# A nanobody against a DUF4136 domain-containing protein

The starting design is a 119-residue nanobody (VHH) that sets all three of its binding loops, the CDRs, against a DUF4136 domain-containing protein from Sphaerotilaceae. All structures and outcomes here are computed predictions, and none has been confirmed by experiment.

Target sequence: MLFRRLFLIALASSLAACAQAPTQRLAATAQAVKSVRVYAWSNHDPALTAPARDQFVETLRRNGLTSTGVIELPRPLANPKALESLWAERPTDGATHALVLTRQFEQTQGGMRYIRYEAVLWDPATRQLVWLGTLASAASHDPLQTGPRAAHDAAKRAEQLAADLLRGLERDGFFTLSGQAPRDAKGEPIGPTWLPLELR

Starting design: EVQLVESGGGLVQPGGSLRLSCAASGRTFRTYTIGWFRQAPGQEREFVALIGPGGLFIDYSDSAKGRFTISRDNAKNTVYLQMNSLKPEDTGVYFCAAAEAFSDTFDYWGQGTQVTVSS

In silico complex, binder last:
Amino acid sequence: MLFRRLFLIALASSLAACAQAPTQRLAATAQAVKSVRVYAWSNHDPALTAPARDQFVETLRRNGLTSTGVIELPRPLANPKALESLWAERPTDGATHALVLTRQFEQTQGGMRYIRYEAVLWDPATRQLVWLGTLASAASHDPLQTGPRAAHDAAKRAEQLAADLLRGLERDGFFTLSGQAPRDAKGEPIGPTWLPLELR
Amino acid sequence: EVQLVESGGGLVQPGGSLRLSCAASGRTFRTYTIGWFRQAPGQEREFVALIGPGGLFIDYSDSAKGRFTISRDNAKNTVYLQMNSLKPEDTGVYFCAAAEAFSDTFDYWGQGTQVTVSS
């Protein structure tokens, strides 16, 4: 009876997690995270490169998560030793965890570009992965677009990625928002980025 | 404990493309590093590509760089190997394998899928 109840509860929780948000706590007990150093393999995504990466950092800071910046990786890390070496290259900057963002997939449909990232939270003190998340962004897609419109779209996607990160961390107990949703520079809520289901 | 099943192999002409899939079972799929290896008849098994948790680690053999792309979809518990510009020397049985997150030892192996590149 007890095993059957635990199995049904675990199965239902797995199905709910698959249906809503692909996040996973790996640590047995989540501890609040106040400061991260962000590494990103973005393949030159404007949302995570200068200047829009400042919007990512500022959105995190505005909502209570300090980021020491976004360090762009020129290629994916080859192994765990590479991550440890990167962490050791920067003297204490106040960050307690590494957040590694890896560009996964993009889709273009109906003039919109959707880009997803996998997020990994790494605790250098224990050398363990403590959390996995998925971040999403969407903006107008025009491959010939440059100038202020392209910069605006990049900044919008940077804010979307930061907001998804904060929601994912809060869901799994690593962060607590002060309000109902992450806020933009105008104090307005940043809603979740919805991907079209039927457009896979 | 992880079980791995490969699919997507087949016969293709030189210059063609194939996409291999490695479907995994197990509660901790997201924490494993998944690798692709291949073996031609009479040859030792050789590394092709790997991808770590969340795409944290990605590495390729010299022969795969620029032609093959490894990716993972944690919602589907699946790792993909997209193989483009295929050559006859890419012929062999392709295996996926799993290692615990920060281990360099692949303890779990699939049964393999055949890839044949010939005119």

Numbering runs sequentially along each chain and follows no antibody scheme. In CDR1, the binder's Arg30 forms a salt bridge with target Glu118, and its Thr31 rests on target Leu26. In CDR2, Pro53 and Leu56 meet the target's strands at Leu129 and Val100, while Phe57 and Ile58 follow the target from Pro76 to Pro80, a loop leading into a helix. CDR3 contributes Phe102.

## Around the target's Leu129

Trial 1 makes the substitution F102L in CDR3, replacing a ring that lies against target Pro80, Trp122 and Leu129. The variant scores far below the starting design, and its placement is too uncertain to read contacts from. Leucine is hydrophobic but offers less surface, so the starting interface may depend on the broad ring.

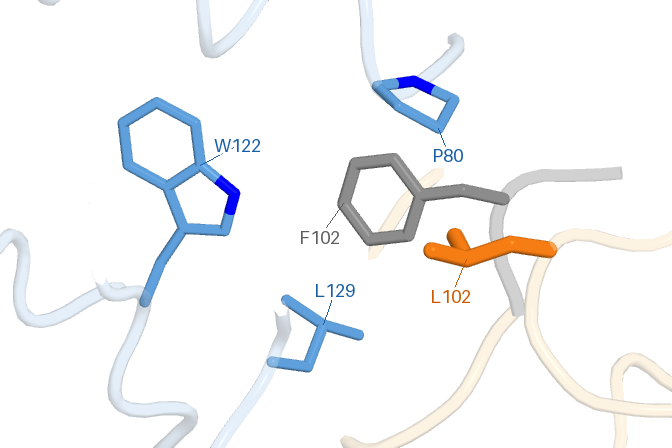
F102L is shown beside target Pro80, Trp122 and Leu129, with the old side chain in gray, the new one in orange and the target's residues in blue. In every panel, a dashed line is a polar contact in that particular model; only those that persist from model to model count as bonds in the text.

Trial 2 combines P53L/G54E/F102Y. The binder's Pro53 shares target Leu129 with Phe102, and its Gly54 grazes target Thr102, Gln104, Glu118 and Val120. The modelled interface deteriorates sharply, leaving no reliable pose. An acid near Glu118, a reshaped CDR2 or a hydroxyl in a hydrophobic patch could each be responsible.

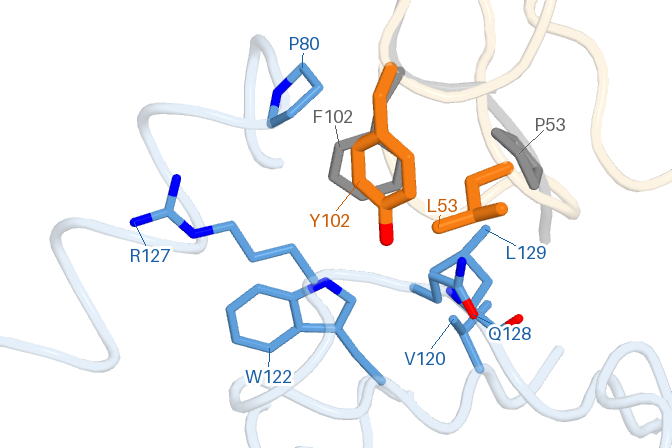
F102Y and P53L are laid onto the earlier pose near target Pro80, Val120, Trp122 and Leu129.

## CDR2 along the target's loop

Trial 3 introduces F57T, where the binder's phenylalanine spans target Leu77, Ala78, Asn79 and Pro80. It comes out far behind in the prediction, without a dependable placement. A short, partly polar side chain probably cannot cover the same length of loop.

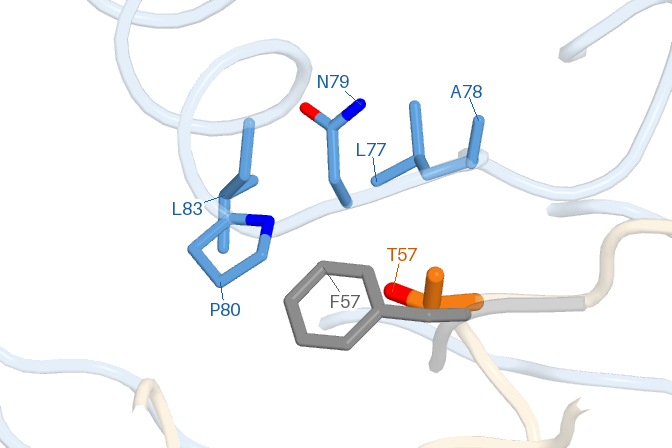
F57T is overlaid on the earlier pose beside target Leu77 to Pro80 and Leu83.

In trial 4, D59E lengthens a binder aspartate that only brushes target Ala78. The result scores far below the starting design and has no clear pose. The charge is unchanged, and so faint a contact does not explain the loss.

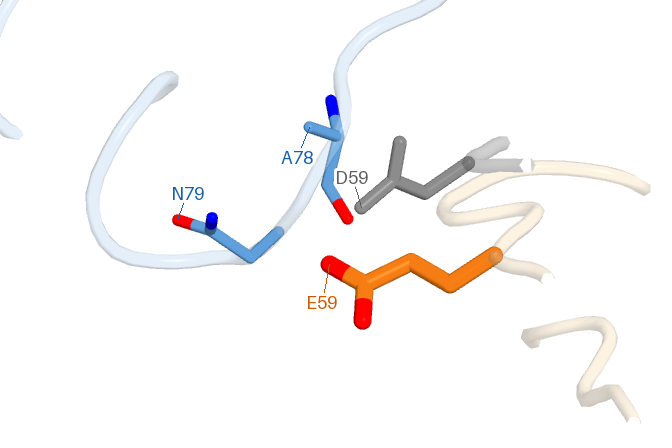
D59E appears with target Ala78 and Asn79.

Trial 5 tests F57A, trimming the binder's ring over target Leu77 to Pro80 down to a methyl group. The modelled interface deteriorates greatly, and the pose becomes uncertain. Since polar threonine and nonpolar alanine fare alike, the missing ring is the likely common cause.

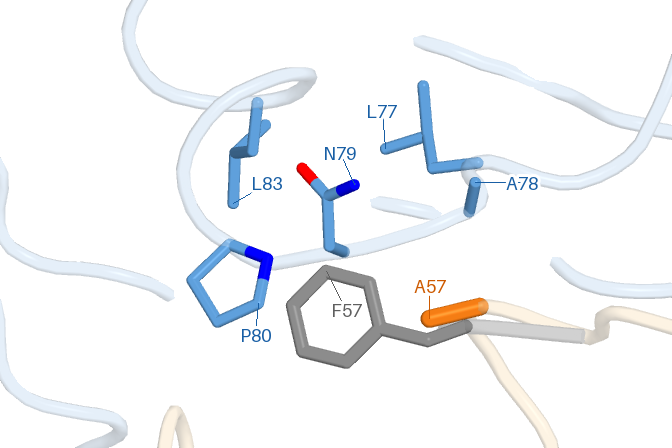
F57A is placed on the earlier pose alongside target Leu77 to Pro80 and Leu83.

## Across the target's strands and loop

Trial 6 makes R30K/G55T/F57I. Besides its salt bridge, the binder's Arg30 hydrogen-bonds to the backbone of target Pro22 and leans on target Leu132. Its Gly55 skims target Thr102 and Gln104, and its Phe57 covers the target loop. The variant comes out far behind in the prediction and cannot be placed with confidence. Losing the ring may suffice, though the other substitutions could contribute.

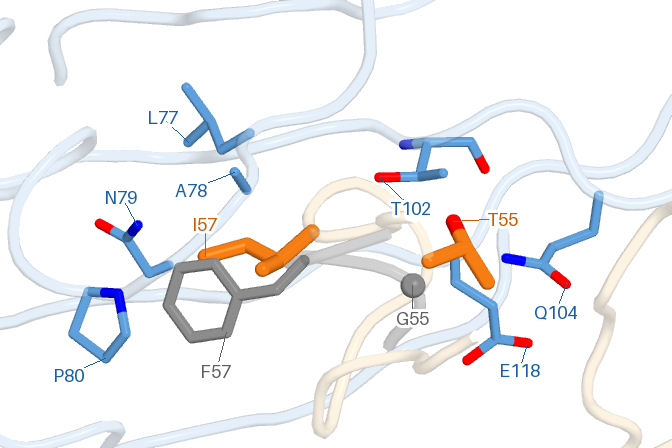
F57I and G55T are superimposed on the earlier pose with target Leu77 to Pro80, Thr102, Gln104 and Glu118.

In trial 7, R30I/G54Y/L56Y replaces the binder's arginine paired with target Glu118, its glycine close to the strands and its leucine on target Val100. This scores far below the starting design, with no trustworthy contacts. Two tyrosines may crowd the strands, but their effect cannot be separated from the loss of arginine.

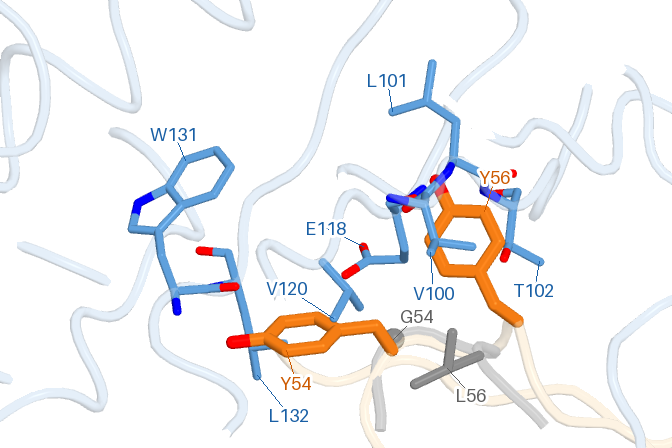
L56Y and G54Y are drawn on the earlier pose near target Val100, Thr102, Glu118 and Val120.

Trial 8 applies G55Y/F57D/I58L. Along with the glycine near target Thr102 and the ring on the loop, it changes the binder's Ile58, which touches target Pro76 and shares a backbone hydrogen bond with target Leu77. The modelled interface deteriorates severely and no firm pose emerges. One plausible cost is a charged aspartate on a largely nonpolar surface.

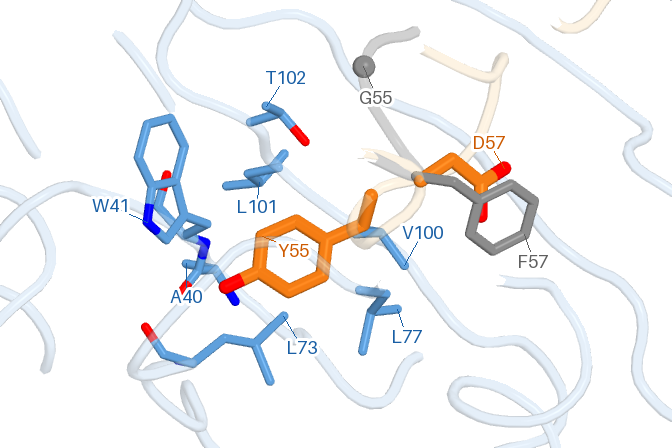
F57D and G55Y are laid onto the earlier pose among target Trp41, Leu73, Leu77, Val100 and Thr102.

Trial 9 brings G55I/F57Y/A101L. The binder's Gly55 lightly touches target Thr102 and Gln104, its Phe57 lines the loop, and its Ala101 in CDR3 just reaches target Leu129. In the prediction the variant ends up far behind, its position unresolved. Tyrosine keeps the ring, so its hydroxyl or the bulk added at the two small residues may be at fault.

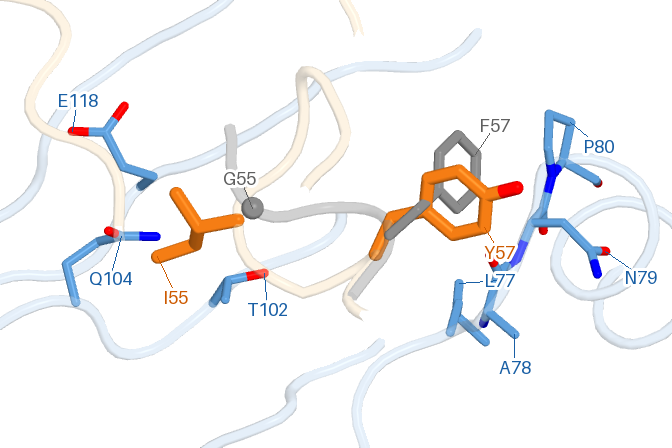
F57Y and G55I are overlaid on the earlier pose with target Leu77 to Pro80, Thr102, Gln104 and Glu118.

Trial 10 exchanges hydrophobic residues through L50F/L56Y/F57L. The binder's Leu50 grazes target Ala78, its Leu56 sits on target Val100, and its Phe57 follows the loop. The variant scores far below the starting design and lacks a convincing pose. Shape seems to matter here as well as hydrophobicity.

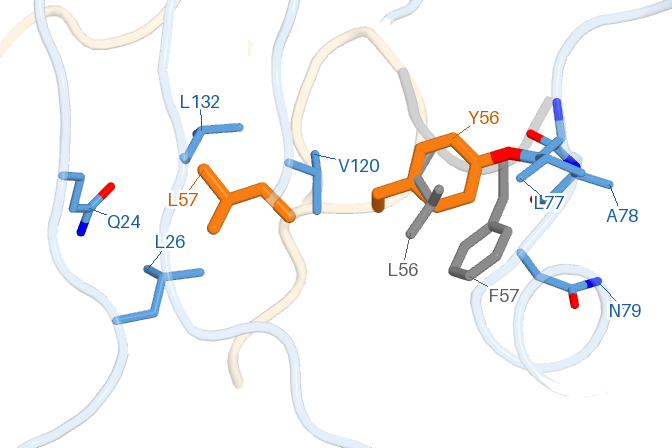
L56Y and F57L are shown with target Gln24, Leu26, Leu77 to Asn79, Val120 and Leu132.

Trial 11 makes G55S, giving a side chain to the binder's glycine that skims target Thr102 and Gln104. The modelled interface improves, and this variant becomes the working design. Ser55 hydrogen-bonds to target Gln104, makes a backbone hydrogen bond with target Thr102, and fits against both Thr102 and Glu118. The binder's Arg30 loses its salt bridge to that glutamate. A small hydroxyl side chain probably suits this polar patch because it reaches partners without crowding them.

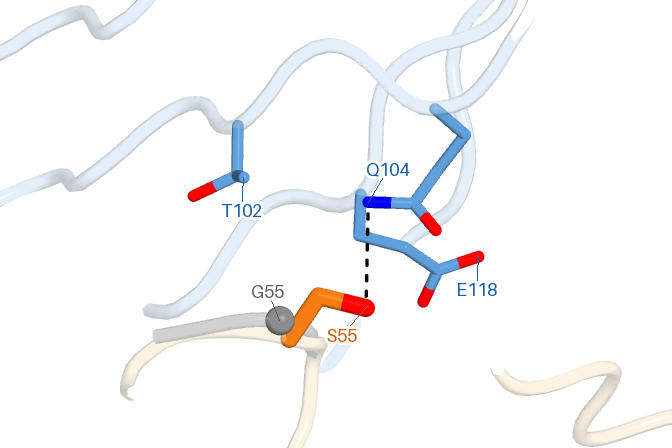
G55S appears beside target Thr102, Gln104 and Glu118.

Trial 12 applies S55E/L56W/F57V to the working design. It replaces the new serine at the polar patch, a leucine now touching target Leu83, Val100 and Val120, and the ring on the loop. The variant comes out far behind in the prediction, with no settled placement. Repulsion from target Glu118, an oversized tryptophan and the missing ring are all possible causes.

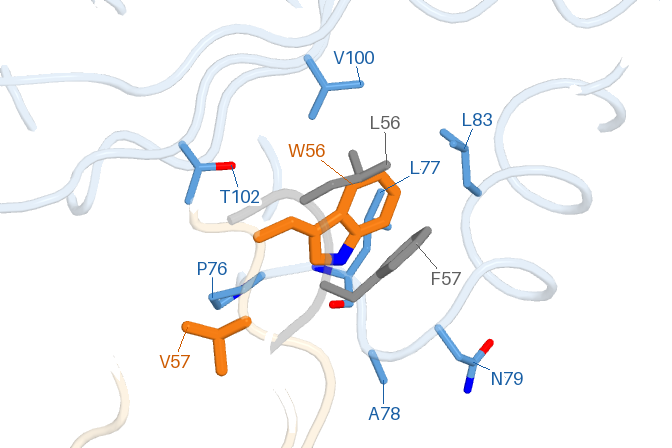
L56W and F57V are set on the earlier pose near target Pro76 to Asn79, Leu83, Val100 and Thr102.

## The CDR1 and CDR3 flanks

Trial 13 tests T28N at a CDR1 threonine that has no consistent contact with the target. It scores about level with the working design and is not carried forward. The binder's Asn28 gains a hydrogen bond to target Gln24 while its Arg30 stops packing against that residue, so the two changes may cancel.

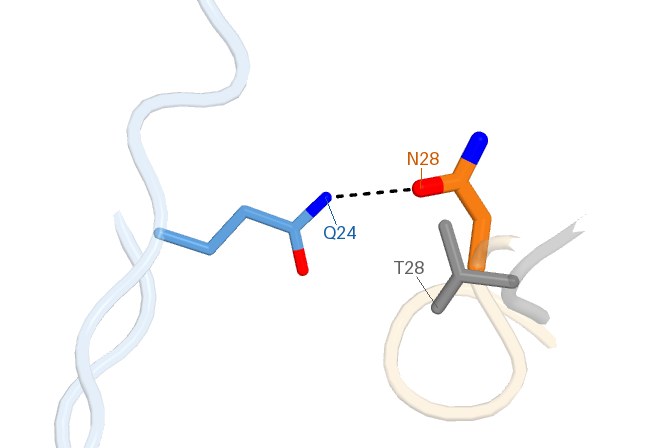
T28N is shown next to target Gln24.

Trial 14 combines R30L/F102L/D104E. In the working design, Arg30 hydrogen-bonds to target Gln24 and lies against it and target Leu132. The binder's Phe102 covers target Pro80, Leu83, Trp122 and Leu129, while its Asp104 makes no lasting contact. The variant comes out ahead in the prediction, and all three substitutions join G55S in the working design.

The binder's Leu30 now rests on target Gln24, its Leu102 retains target Pro80 and Leu129, and its Glu104 brushes target Asn79, Pro80 and Lys81. The longer acid might be drawn toward that lysine, but the contacts do not explain the gain, and no single substitution can be credited. F102L was very costly alone in trial 1, so its effect apparently depends on the rest of the binder.

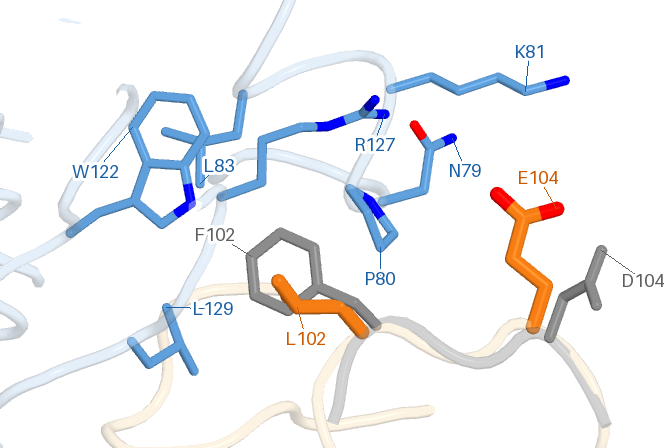
F102L and D104E are drawn with target Asn79 to Lys81, Leu83, Trp122, Arg127 and Leu129.

Trial 15 introduces T31P, where the binder's threonine lies on target Leu26. It scores below the working design. Pro31 only grazes target Gln24, Leu26 and Leu132. The binder's Leu30 picks up target Pro22, but its Ser55 no longer packs against target Glu118. Proline restricts the backbone and may shift CDR1, with effects reaching CDR2.

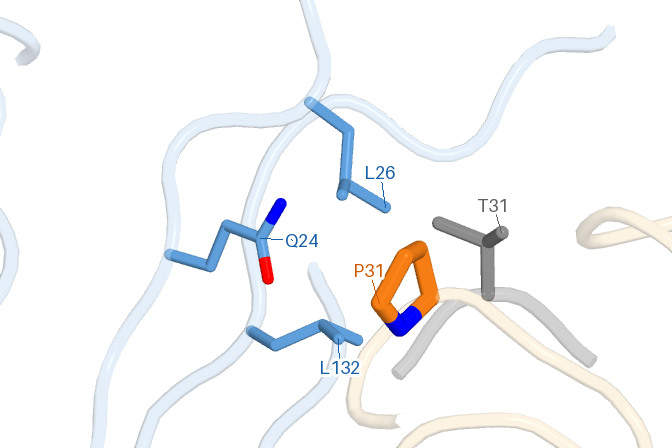
T31P appears among target Gln24, Leu26 and Leu132.

Trial 16 makes L102V, shortening the CDR3 side chain that meets target Pro80 and Leu129. The modelled interface deteriorates greatly, so leucine stays. Val102 makes only glancing contact with target Pro80 and Arg127. Valine branches close to the backbone and is probably too short to span the hydrophobic patch.

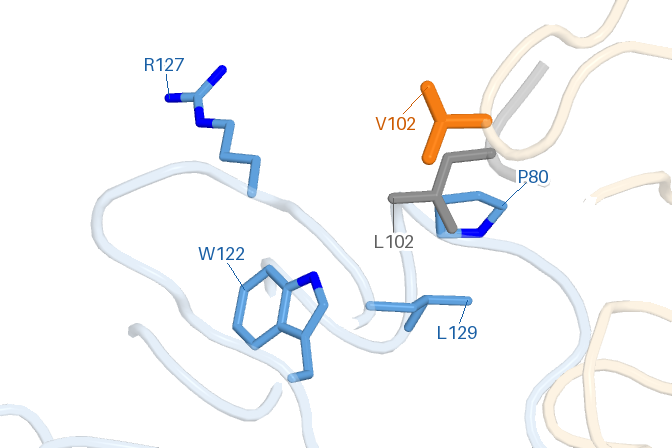
L102V is shown with target Pro80, Trp122, Arg127 and Leu129.

## The interface as a whole

The best design is that of trial 14, carrying R30L/G55S/F102L/D104E. It scores far above the starting design, and its interface is predicted with moderate confidence.

Final design: EVQLVESGGGLVQPGGSLRLSCAASGRTFLTYTIGWFRQAPGQEREFVALIGPGSLFIDYSDSAKGRFTISRDNAKNTVYLQMNSLKPEDTGVYFCAAAEALSETFDYWGQGTQVTVSS

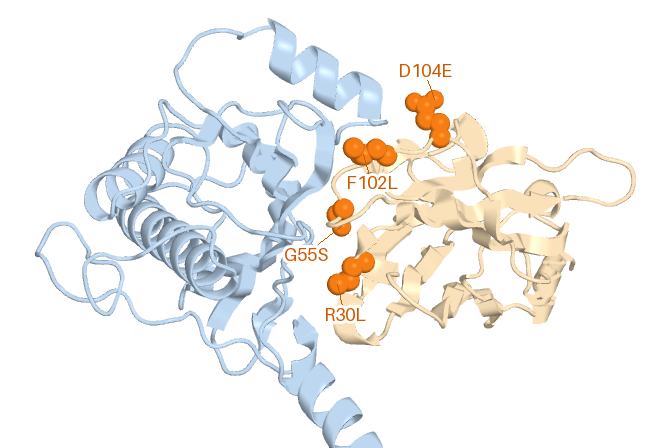
The final complex is shown with the target in pale blue, the binder in pale orange and the side chains that differ from the start as orange spheres.

The predictions favor a binder built around CDR2. Its Phe57 covers the target's Leu77 to Pro80, flanked by Ile58, which pairs with the backbone of target Leu77, and Asp59 on target Ala78. Its Pro53 and Leu56 supply nonpolar surface for target Val100, Val120 and Leu129. At binder position 55, a small polar serine suits target Thr102, Gln104 and Glu118, and the binder's framework Asn74 also hydrogen-bonds to that glutamate.

On the binder's flanks, the predictions favor threonine over proline at 31 and, at 102, a hydrophobic side chain long enough to reach both target Pro80 and Leu129, with leucine serving only alongside the other retained substitutions. A salt bridge from position 30 appears dispensable once Ser55 is present. The predictions argue against small residues at 57, glutamate at 59 and valine at 102. They also disfavor added bulk at 54 to 56, though that evidence comes only from combined substitutions.